# Side-chain recognition between a nanobody and a Tannerella DUF4157 protein

The starting design was a nanobody modelled against a DUF4157 domain-containing protein from Tannerella.

Target: MEPFEDMKVIYNRLVPFRGFTAINLMGVVFARVEYRPLSATILRHEAIHTAQMKETAFLGFYLIYISEWLWGLLRRQSSLAAYRAIRFEREAYRYMADPSYLTRRHPYAWASMSQ

Starting nanobody: QVQLVESGGGLVQPGGSLRLSCAASGFTFDDENIVETGWFRQAPGQGLEAVAAIPKFGKGRYYADSVKGRFTISRDNSKNTLYLQMNSLRAEDTAVYYCAAIEDDKDYIGSYNYYWGQGTLVTVSS

Residues are numbered sequentially along each chain. The nanobody's CDR1 met target S39 to T41, where a loop entered a helix, and its framework rested against target P37. CDR2 reached target A40, A97 and P99, while CDR3 spread across a surface including target T21, I42, L80 and R84. All structures and effects described here were computed from models of the interface, not measured.

## 1. R61K and Y62F

Together, R61K and Y62F in CDR2 gave a predicted loss. Binder Y62 had rested on target A40, while R61 only grazed target P99. The variant could not be placed reliably, and neither mutation could be blamed individually.

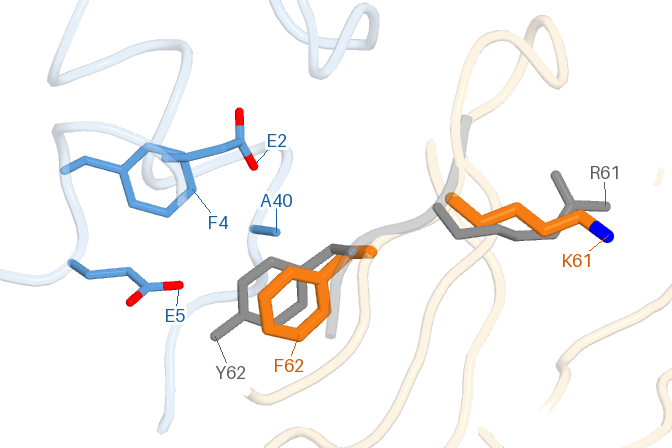
R61K and Y62F near target E2, F4, E5 and A40, with old side chains gray, new ones orange and target residues blue. Here and below, any dashes link polar atoms that lie close in one sampled model; the text goes by what most predictions agree on, which may be fewer bonds.

## 2. K59G

Predicted affinity decreased with K59G. This CDR2 lysine had only brushed target A97 and P99, so its contacts explained little. Glycine may have loosened the loop, but there was no dependable model of the complex to check this.

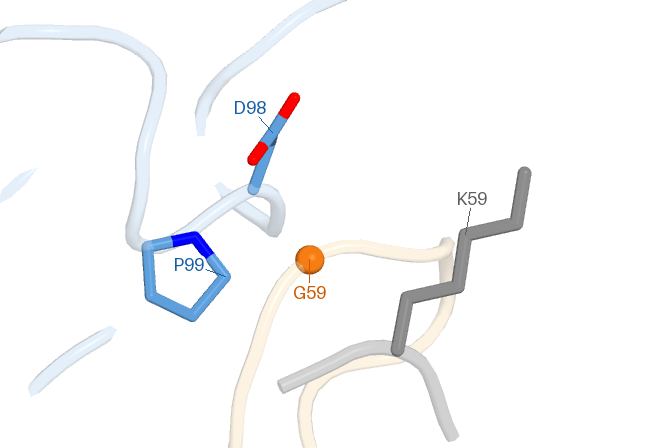
K59G beside target D98 and P99.

## 3. V35Y and K106F

Combining V35Y with K106F produced a much poorer predicted binder. V35 in CDR1 had packed against target T41, and K106 in CDR3 had skirted target L80 and R84. Either new ring might have crowded the interface, although the variant's position was too uncertain to tell.

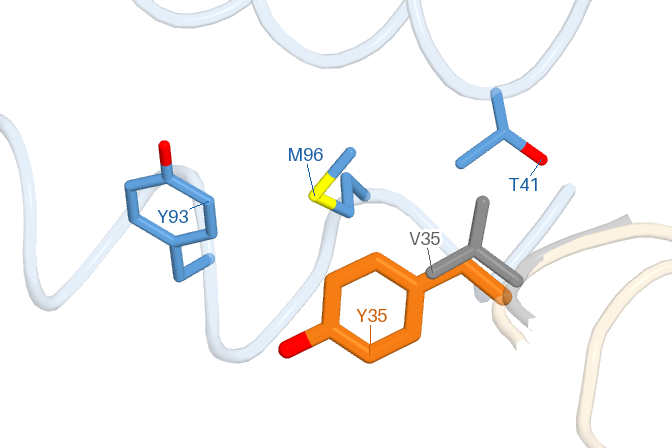
V35Y with target T41, Y93 and M96.

## 4. E36I

The CDR1 mutation E36I was expected to hurt greatly. The glutamate had hydrogen-bonded to target S39 and T41 and to the backbone of A40 and T41. A carboxylate suits the start of a helix, where backbone NH groups lack partners. Isoleucine's side chain cannot accept such bonds, which probably explained why no convincing binding mode emerged.

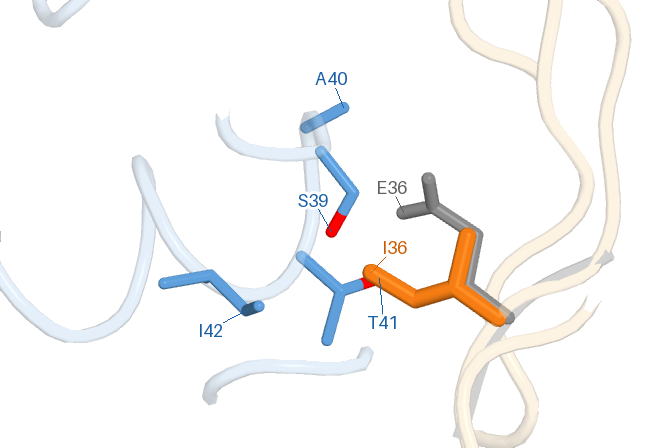
E36I laid onto the earlier design's pose, with target S39, A40, T41 and I42.

## 5. Y112V

A large predicted loss followed Y112V in CDR3. The tyrosine had lain against target T21, I42 and M96, with its backbone hydrogen-bonded to T21. Valine was probably too short to span that largely nonpolar patch, and the variant found no reliable placement. The starting nanobody remained the best design so far.

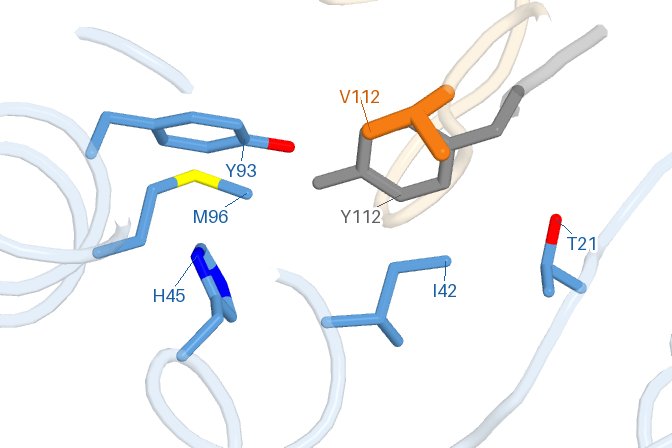
Y112V among target T21, I42, H45, Y93 and M96.

## 6. Y108R and Y112F

Predicted affinity increased sharply with Y108R and Y112F, and both were carried forward. Binder F112 kept the tyrosine's contacts and added packing against target Y93, perhaps because a ring without a hydroxyl fitted better. Binder Y108 had grazed target L80, while R108 lightly touched target G19, L80 and R84. The gain could not be assigned to either mutation alone.

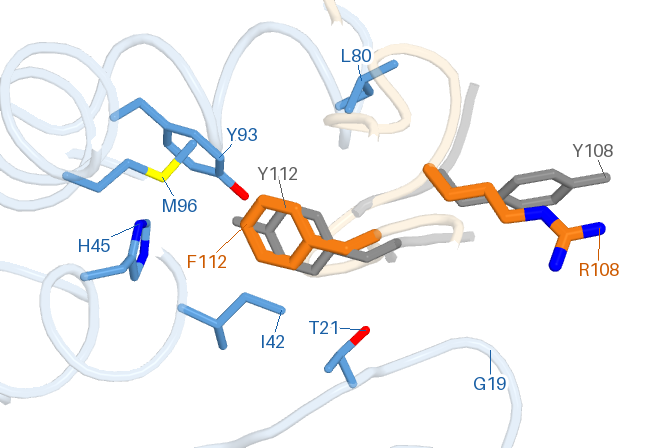
Y108R and Y112F with target G19, T21, I42, L80, Y93 and M96.

## 7. E36R

Against the new best design so far, E36R brought a large predicted loss. The glutamate had still been hydrogen-bonded to target T41 and the backbone of A40 and T41, whereas the arginine variant had no trustworthy pose. Arginine's side chain donates hydrogen bonds, so this result and E36I both suggested that the site needed an acceptor.

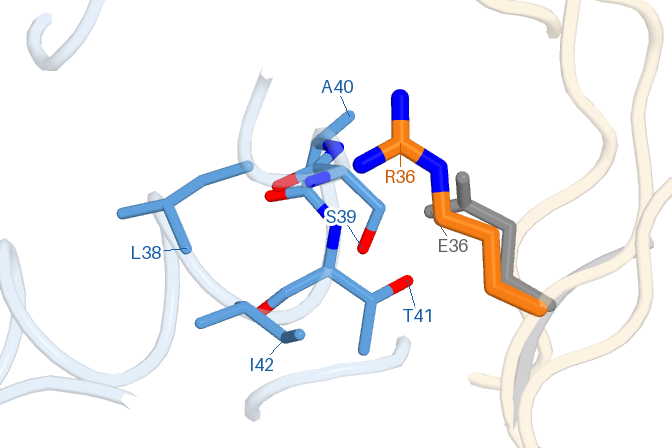
E36R laid onto the earlier design's pose, beside target L38 to I42.

## 8. R108L

R108L made the nanobody a far poorer predicted binder. Leucine retained the glancing contacts with target L80 and R84 and lost only the one with G19. So small a change did not account for the outcome, but the result suggested that R108 mattered despite its peripheral position.

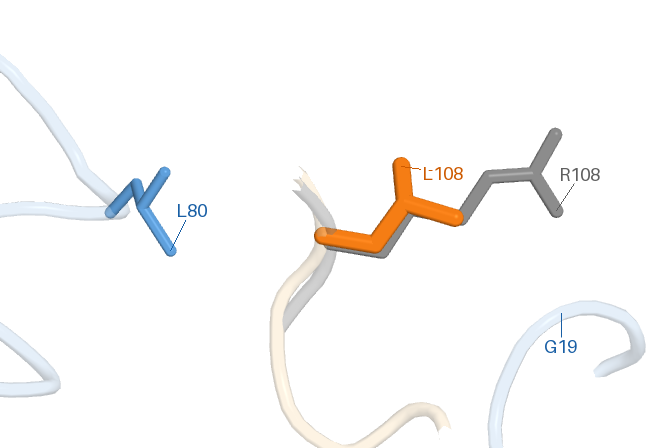
R108L near target G19 and L80.

## 9. V35W and K106Q

The pair V35W and K106Q was expected to hurt severely. Binder V35 had packed against target T41 and M96, while K106 made only marginal contact with target L80 and R84. No credible arrangement was found for the variant. As with V35Y, a ring may have been too bulky, but both variants also replaced K106, leaving the cause open.

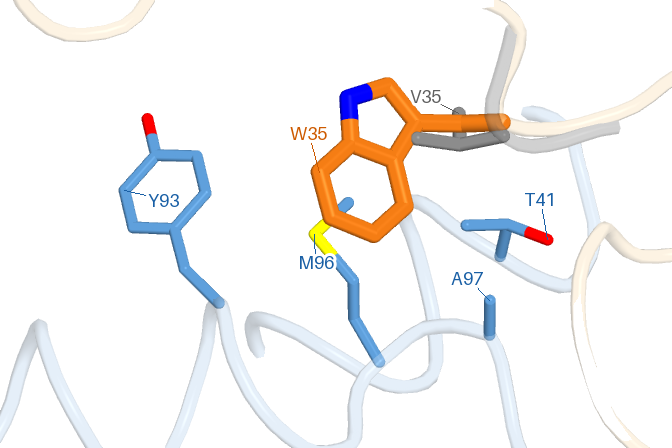
V35W with target T41, Y93, M96 and A97.

## 10. S111K

S111K in CDR3 yielded a predicted gain and joined the best design so far. The serine had hydrogen-bonded to the backbone of target G19, and lysine packed against that residue instead. Its longer chain may have covered this target loop better, outweighing a hydrogen bond that water could replace.

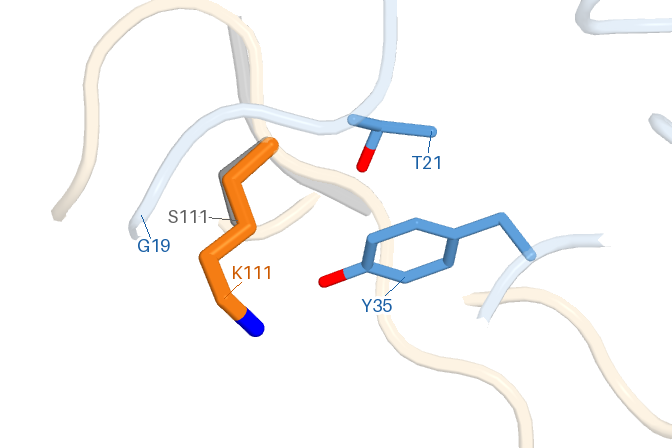
S111K beside target G19, T21 and Y35.

## 11. I102V

Predicted affinity was essentially unchanged by I102V, which was not retained. The CDR3 isoleucine had rested on target S39, while valine lay against target I42. One small packing contact apparently compensated for the other.

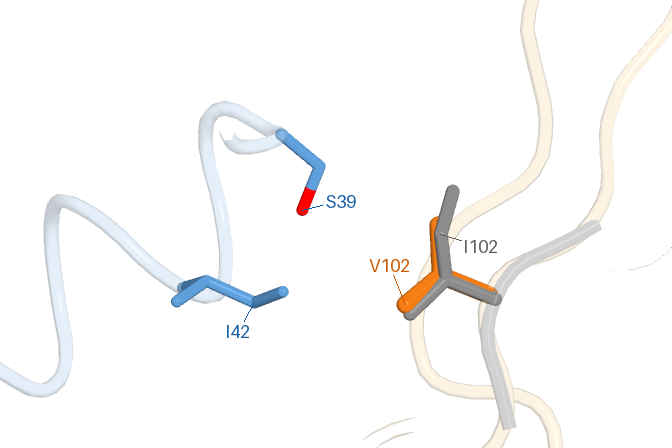
I102V with target S39 and I42.

## 12. P55F

P55F in CDR2 was expected to help and was carried forward. Proline had packed against target A97 and P99, whereas phenylalanine bridged target A40 and P99. New packing also appeared between binder E36 and target S39, binder F57 and target D98, and binder D104 and target M96. The ring may therefore have improved the seating of several loops.

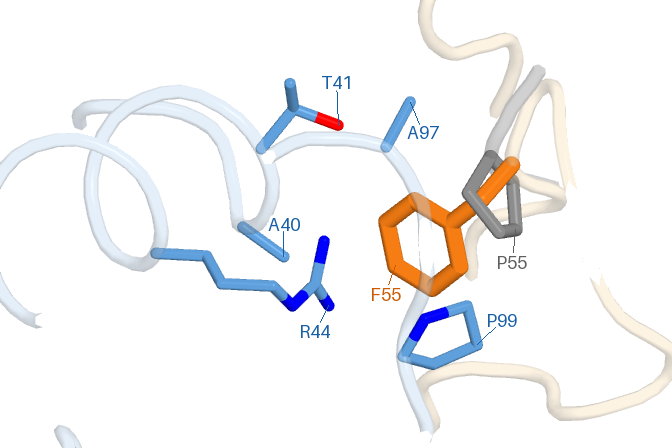
P55F among target A40, T41, R44, A97 and P99.

## 13. F55Y and I109F

With F55Y and I109F, predicted affinity decreased. Both positions kept their target partners: A40 and P99 for binder Y55, and F20, S79, L80 and Y83 for binder F109 in CDR3. The backbone of binder G110 gained a hydrogen bond to target Y83, but binder E36 lost its packing against target S39, and binder Y114 lost its hydrogen bond to the backbone of target P37. Added bulk at either site may have shifted the fit.

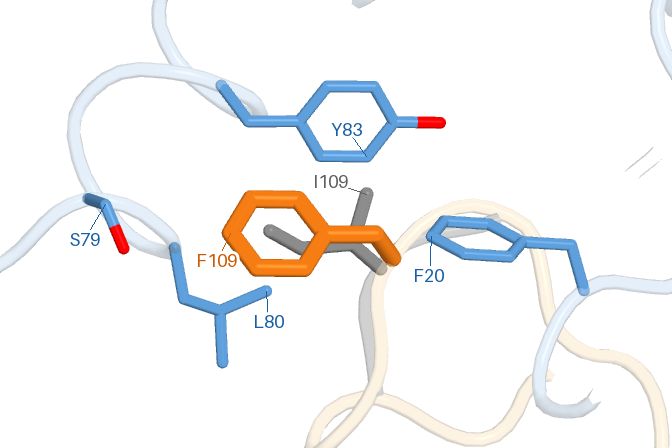
I109F against target F20, S79, L80 and Y83.

## 14. F112D

F112D caused a large predicted loss. Phenylalanine had covered target T21, I42, Y93 and M96, with a backbone hydrogen bond to T21. Aspartate held no consistent contact, and the nanobody sat differently on the target. Together with Y112V, this suggested that the patch needed a large aromatic side chain, and burying a charge there would probably have been costly too.

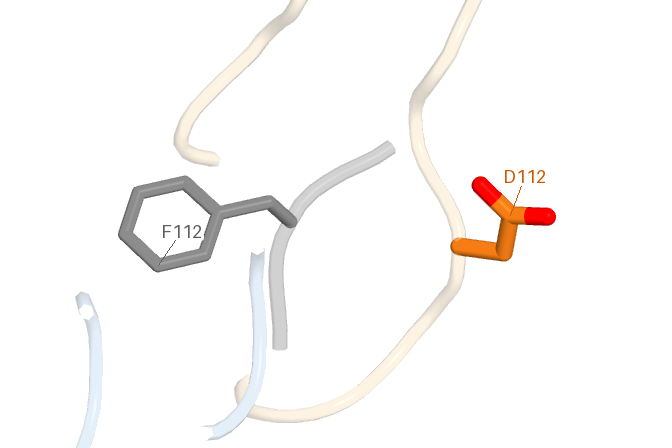
F112D with the old binder laid onto the new pose and no target residue close enough to draw.

## 15. G110S

G110S in CDR3 was predicted to make little difference, so glycine stayed. Serine preserved the backbone-to-backbone hydrogen bond with target T21 and added a bond to the backbone of target A22. That bond may only have repaid the cost of removing water from the hydroxyl.

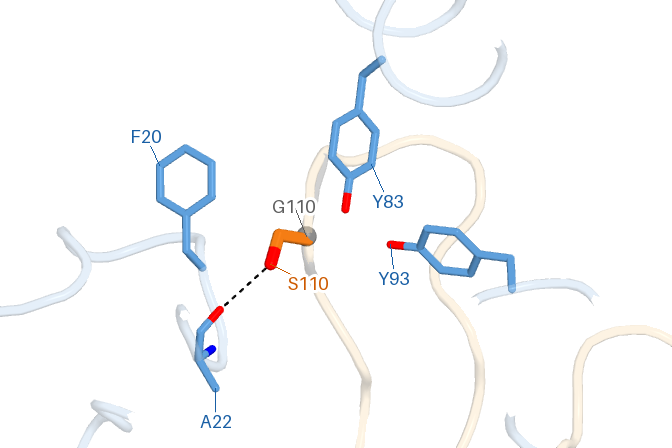
G110S near target F20, A22, Y83 and Y93.

## The final design

The best design overall carried P55F, Y108R, S111K and Y112F. It was a far better predicted binder than the start, with a confidently modelled interface.

Final nanobody: QVQLVESGGGLVQPGGSLRLSCAASGFTFDDENIVETGWFRQAPGQGLEAVAAIFKFGKGRYYADSVKGRFTISRDNSKNTLYLQMNSLRAEDTAVYYCAAIEDDKDRIGKFNYYWGQGTLVTVSS

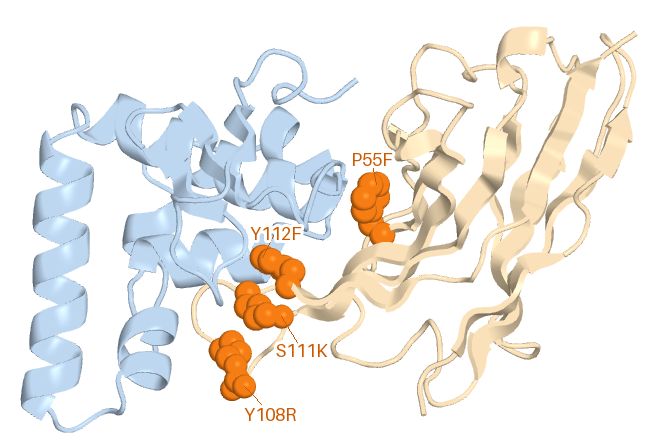
The final complex, with the target pale blue, the binder pale orange and side chains that differ from the start as orange spheres.

## What this target wants from a binder

The predictions favored two anchors. One was glutamate at binder position 36, accepting hydrogen bonds from target S39 to T41. The other was an aromatic ring at 112, phenylalanine in the best design, covering target T21, I42, Y93 and M96. Around these, they favored phenylalanine over proline at binder position 55, lysine over serine at 111, and arginine over leucine at 108, although contacts did not explain that last preference. Valine at 102 and serine at 110 were tolerated.

The models argued against isoleucine or arginine at binder position 36, valine or aspartate at 112, and glycine at 59. Rings at 35, replacement of K106, and the mutations R61K, Y62F, F55Y and I109F were disfavored only in pairs, so their individual effects remained uncertain.